The binder covered a mixed surface on its target, a winged helix-turn-helix domain-containing protein: hydrophobic side chains from a helix and the loop after it, bordered by arginines, with a tryptophan on a separate loop.

The target's sequence was: MSKKRTSPSPSDNIKSTSINAQNQRFVDRLRQGSIDTFSAMRELNICRPGARICDLRNAGYRINTARIVLTDEWGRTHRGVALYTLMSEPRVAA

The starting design, a minibinder of 86 residues, was: HLNVDPEVVERVRAFVEELLADESLGLSEEDKEALREILRYLDEKDYWRMFYKLLEFVEETHPKIDDEEIKEKMEEVAFAVIGEMQ

Nothing here was measured; the structures were predicted, and every statement about binding was inferred from them.

The binder met the target mainly through two helices. From helix 3, Trp48 lay against the target's Trp74, Tyr52 against Phe38, Leu55 against Met41, and Glu59 and His62 against Arg48. From helix 4, Phe79, Ile82 and Met85 covered the target's stretch from Met41 to Cys47. Each variant was made from the best design so far and compared with it.

The first variant combined L55E and F79L, and it ranked far worse than the start. Leu55 had rested on the target's Met41, and Phe79 on its loop residues Thr17, Asn45, Ile46 and Cys47. After the changes, the binder could not be placed reliably. A charge beside methionine and the loss of an aromatic ring were both plausible costs, but this pair could not separate them.

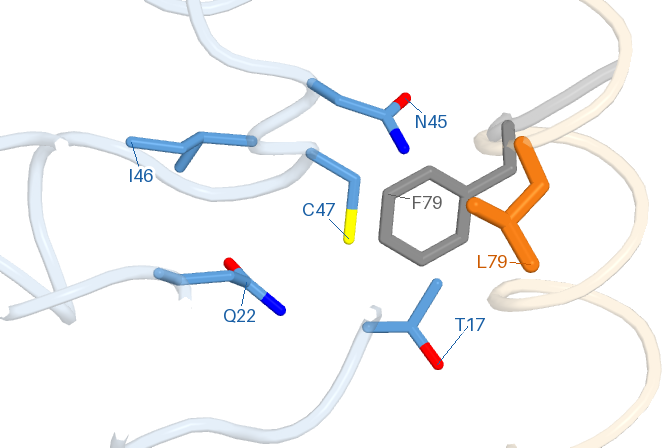
F79L is overlaid on the earlier design's pose, with the old side chain in gray, the new one in orange, and target residues including Thr17, Asn45, Ile46 and Cys47 in blue. Each close-up shows one of several predicted models, with close polar atoms joined by dashes; the discussion ignores those that don't recur across predictions.

With W48E and F79E, predicted binding was weaker. Trp48 had lain against the target's Trp74, and Phe79 against the patch around its Ile46. Both aromatic side chains became carboxylates, which are costly to take out of water, and no dependable binding mode emerged. Either change could have been responsible.

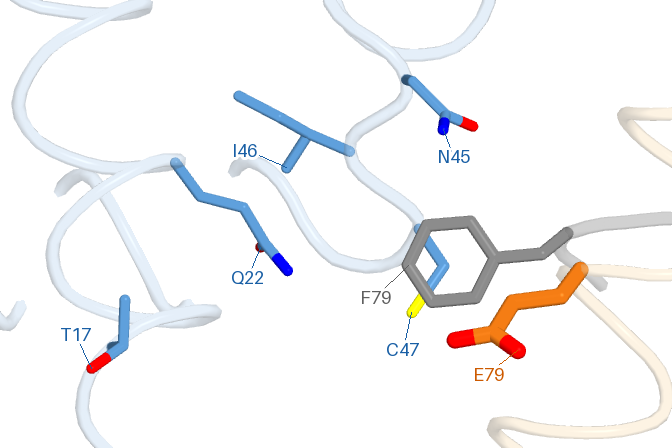
F79E is shown beside the target's Thr17, Gln22, Asn45, Ile46 and Cys47.

F79V, on its own, ranked far lower. The model no longer settled on a complex, and this time the loss belonged to one position. Valine is hydrophobic but short, and it probably could not span the target's surface from Thr17 to Cys47 as the ring had.

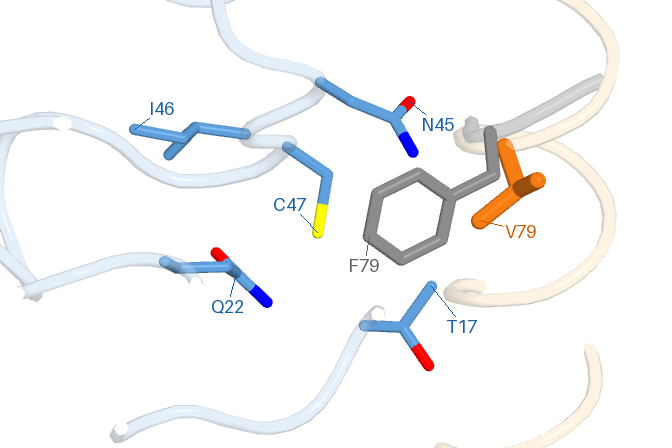
F79V is laid onto the earlier pose, near the target's Thr17, Asn45, Ile46 and Cys47.

Next came L2P with I82M, which ranked worse. Leu2, in the binder's opening loop, had only grazed the target's Trp74, whereas Ile82 had sat against its Met41 and Cys47. That made the helix 4 change the likelier cause, although the variant's placement was too uncertain to tell.

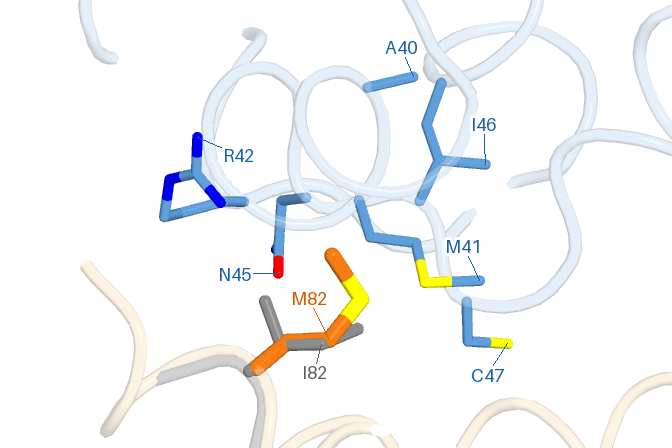
I82M appears on the earlier pose, among the target's Met41, Arg42, Ile46 and Cys47.

Predicted binding was weaker for H62K. On helix 3, His62 had leaned on the target's Arg48. A largely neutral histidine ring can stack with arginine, while lysine brings a positive charge of its own. Repulsion was a reasonable explanation, but there was no trustworthy structure in which to check it.

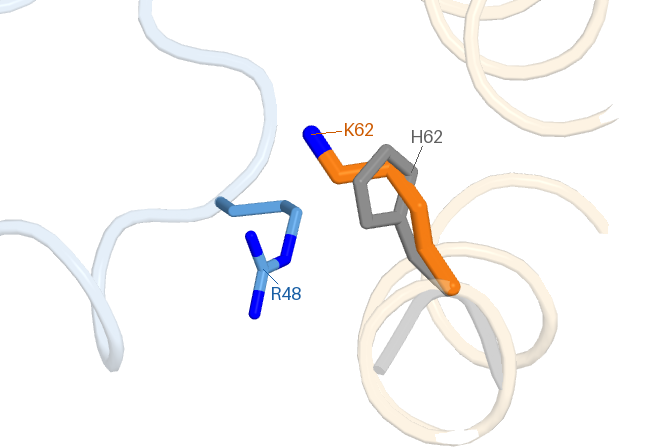
H62K is superimposed on the earlier pose, next to the target's Arg48.

The variant carrying L2E and L55I ranked lower. Leu2 had brushed the target's Trp74 and Leu55 had met its Met41, but where their replacements sat was unresolved. Isoleucine branches close to the backbone and may have fitted poorly there, though the new charge in the binder's loop could also have mattered.

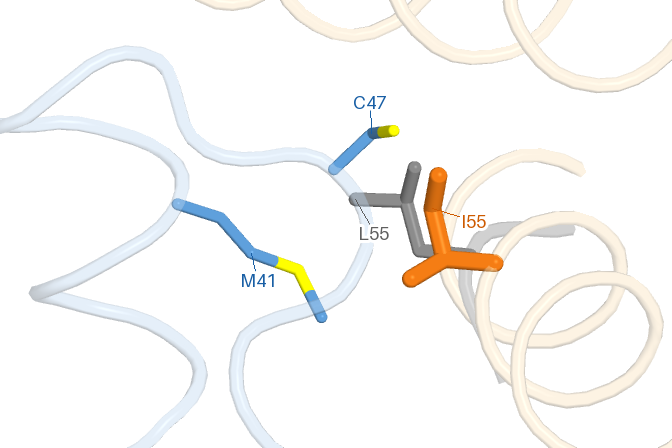
L55I is drawn with the target's Met41 and Cys47.

The single change I82T ranked worse. Ile82 had given the target's Met41 and Cys47 a nonpolar partner, and with threonine the binder found no convincing position. Threonine kept the branching but was smaller and carried a hydroxyl, suggesting that this sulfur-rich spot preferred more hydrocarbon.

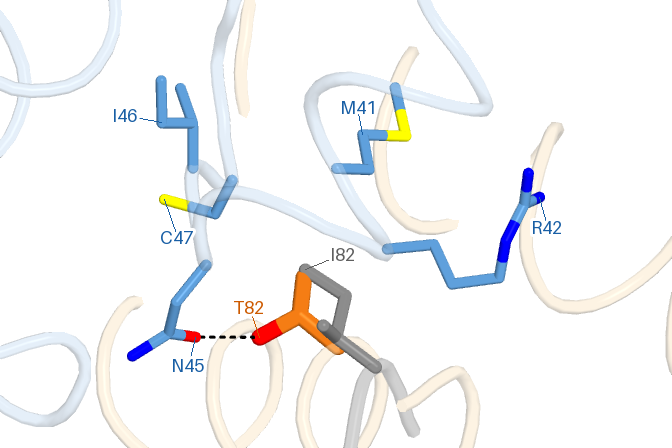
I82T is seen alongside the target's Met41, Arg42, Ile46 and Cys47.

When Y52S and H62A were made together, predicted binding was far weaker. Tyr52 had contacted the target's Phe38, Asp72 and His78, bridging a helix and the strands, while His62 had met its Arg48. Two small side chains presumably left much of that surface uncovered. The modelled complex was unreliable, and the cost could not be assigned to either change.

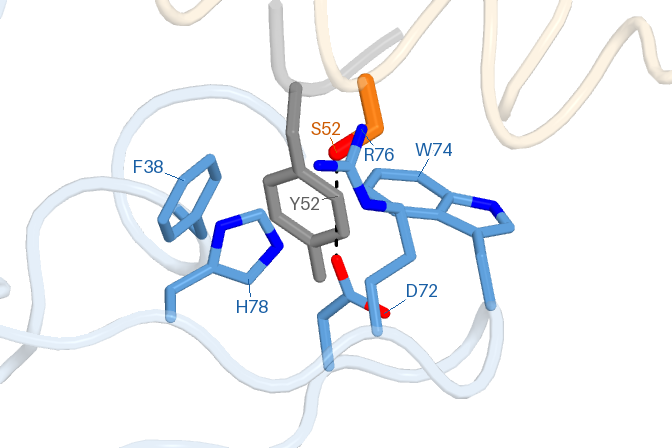
Y52S is shown with the target's Phe38, Asp72, Trp74, Arg76 and His78.

F79R ranked far worse. In place of the ring that had covered the target's Ile46 and its neighbours came a flexible, positive side chain, and the binder's position became uncertain. Arginine probably suited neither the partly nonpolar patch nor a site already rich in arginines.

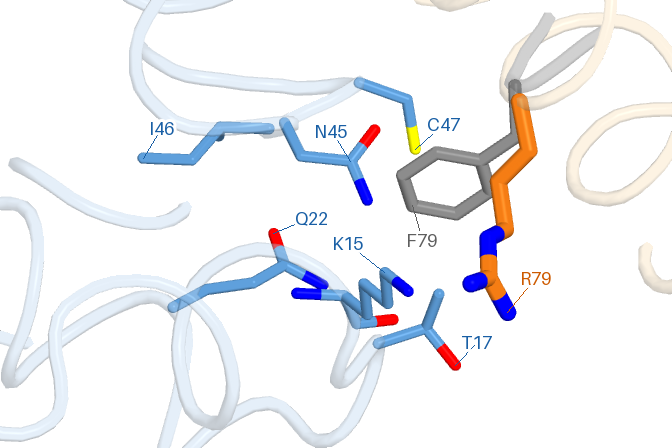
F79R is placed on the earlier pose, near the target's Lys15, Thr17, Asn45, Ile46 and Cys47.

At the same position, F79I gave much weaker predicted binding. No well-defined complex replaced the one in which Phe79 had met the target's loops. Taken with valine, this suggested that hydrophobicity alone was insufficient, and that the ring's breadth or flatness mattered. The start remained the best design so far.

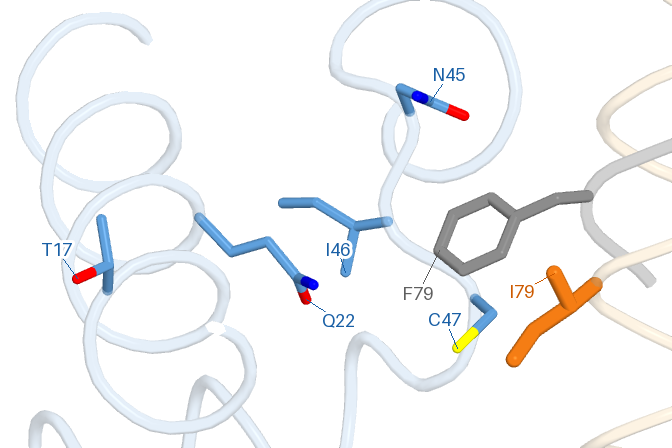
F79I appears beside the target's Thr17, Gln22, Asn45, Ile46 and Cys47.

M85T, at the end of helix 4, ranked better. Threonine lay against the target's Arg42, as methionine had. Elsewhere, the binder's Trp48 and Phe51 gained contact with that arginine and Leu55 reached the target's Cys47, while the binder's Gln86 stopped packing against Arg42. The shorter side chain may have let the arginine settle against helix 3. This change was carried forward.

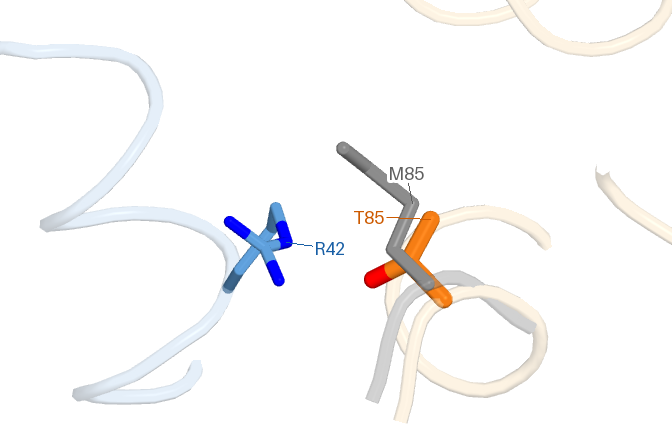
M85T is drawn next to the target's Arg42.

On that background, L55M ranked higher. Leucine had touched the target's Met41 and Cys47, whereas methionine touched only Met41, so the contacts alone did not explain the gain. An unbranched, flexible side chain may simply have fitted more comfortably. Met55 joined Thr85 in the best design so far.

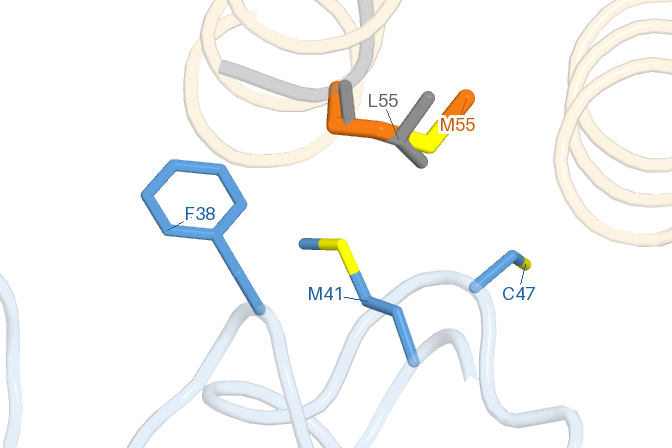
L55M is shown among the target's Phe38, Met41 and Cys47.

With E59V, predicted binding became far weaker. Glu59, on helix 3, had lain along the target's Arg48 and formed a hydrogen bond to the backbone of its Gly50. Valine could not make that bond and had less reach, which probably explained why the variant could not be positioned with any certainty.

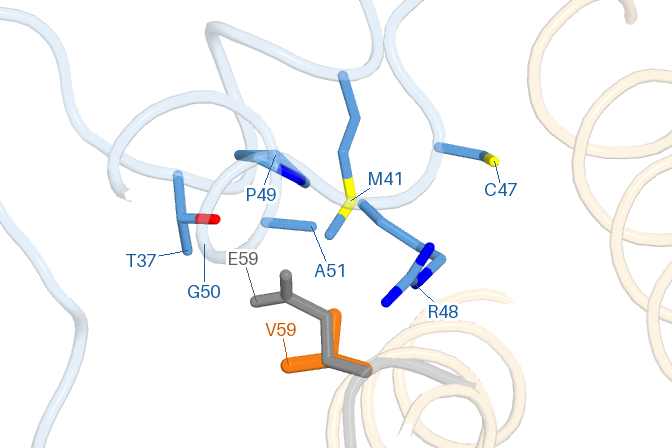
E59V is overlaid on the earlier pose, near the target's Arg48, Pro49, Gly50 and Ala51.

The pairing of P63E and I82M ranked far lower. Pro63, on helix 3, had skimmed the target's Arg48, and glutamate made no consistent contact. Met82 kept the target's Met41 and Cys47 and added Asn45 and Ile46. The binder's Met55 also gained Cys47, but Phe79 lost Ile46. The longer side chain may have crowded the ring, although I82M was never tested alone. Extra contacts evidently did not guarantee a higher rank.

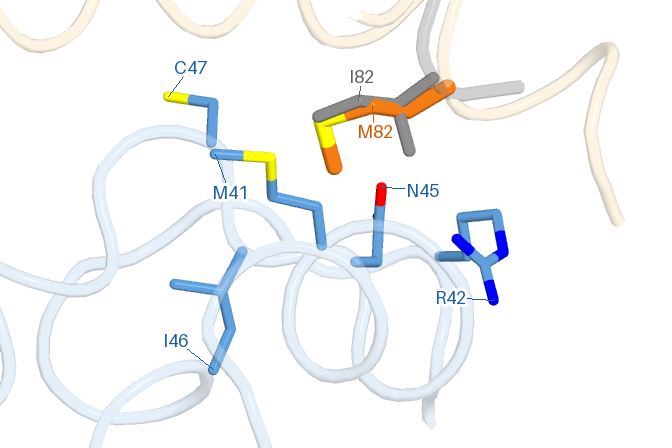
I82M is seen with the target's Met41, Arg42, Asn45, Ile46 and Cys47.

For R49S together with E75D, predicted binding was stronger. On helix 3, Arg49 had held a positive charge close to the target's Arg76, and serine replaced that encounter with a hydrogen bond. On helix 4, Asp75 preserved Glu75's salt bridge to the target's Arg48 and its contact with Cys47. The binder's Phe51 also reached the target's Phe38, and Gln86 again rested against Arg42. Relief of repulsion seemed the likeliest reason, but neither change was isolated. Both were kept.

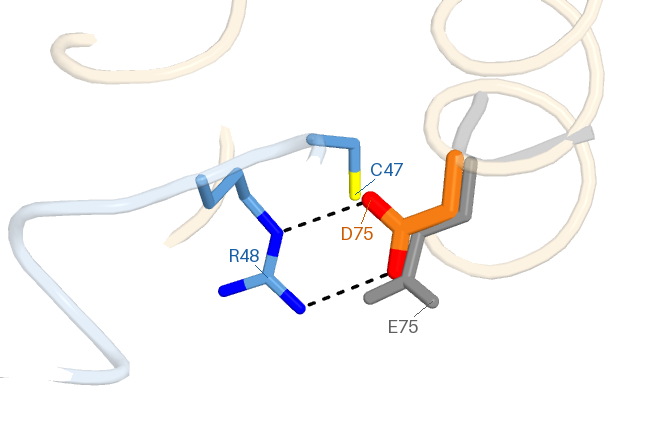
E75D is drawn beside the target's Cys47 and Arg48.

A78K, on helix 4, ranked far worse. Ala78 had made only glancing contact with the target's Cys47, and with lysine no credible arrangement was found. There may have been little room for a long side chain, and its charge could have been unwelcome near the target's Arg48.

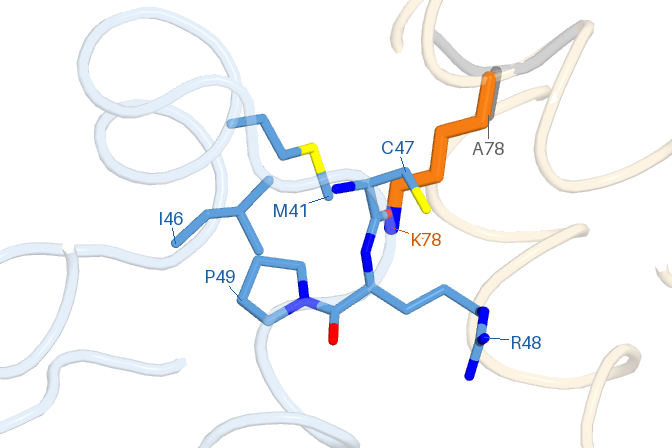
A78K is laid onto the earlier pose, among the target's Met41, Ile46, Cys47 and Arg48.

The best design overall therefore carried R49S, L55M, E75D and M85T. It ranked far better than the start, and its interface was predicted with confidence.

Its sequence was: HLNVDPEVVERVRAFVEELLADESLGLSEEDKEALREILRYLDEKDYWSMFYKLMEFVEETHPKIDDEEIKEKMDEVAFAVIGETQ

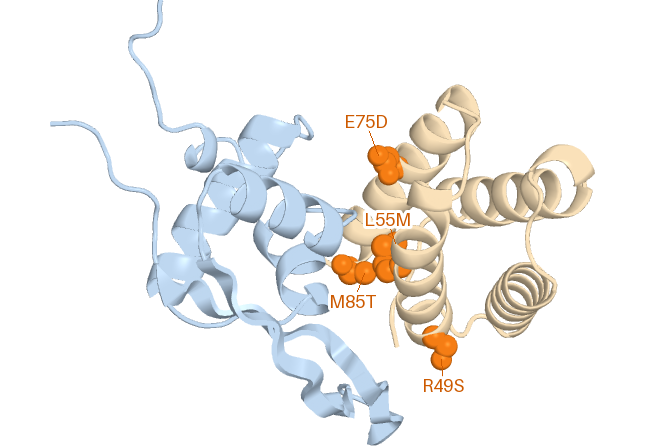
The whole final complex is shown with the target in pale blue, the binder in pale orange, and the side chains that differ from the start as orange spheres.

So what did this target want from a binder? On helix 4, the predictions favored a broad aromatic ring at position 79 for the target's loops, isoleucine at 82 for its Met41 and Cys47, and compact threonine at 85 beside its Arg42. The best design also kept a small alanine at 78 and an acid at 75, paired with the target's Arg48.

On helix 3, they favored methionine at 55 against the target's Met41, and glutamate at 59 reaching the backbone of its Gly50. Rings at binder positions 48, 51, 52 and 62 covered the target's Trp74, Phe38, Arg42 and Arg48, although only His62 was tested alone. A small polar residue at 49 appeared to suit the target's Arg76.

The things to avoid, as far as the predictions went, were positive charges facing the target's arginines, aliphatic or charged replacements for the binder's Phe79, a small polar residue at 82, and the loss of Glu59's hydrogen bond.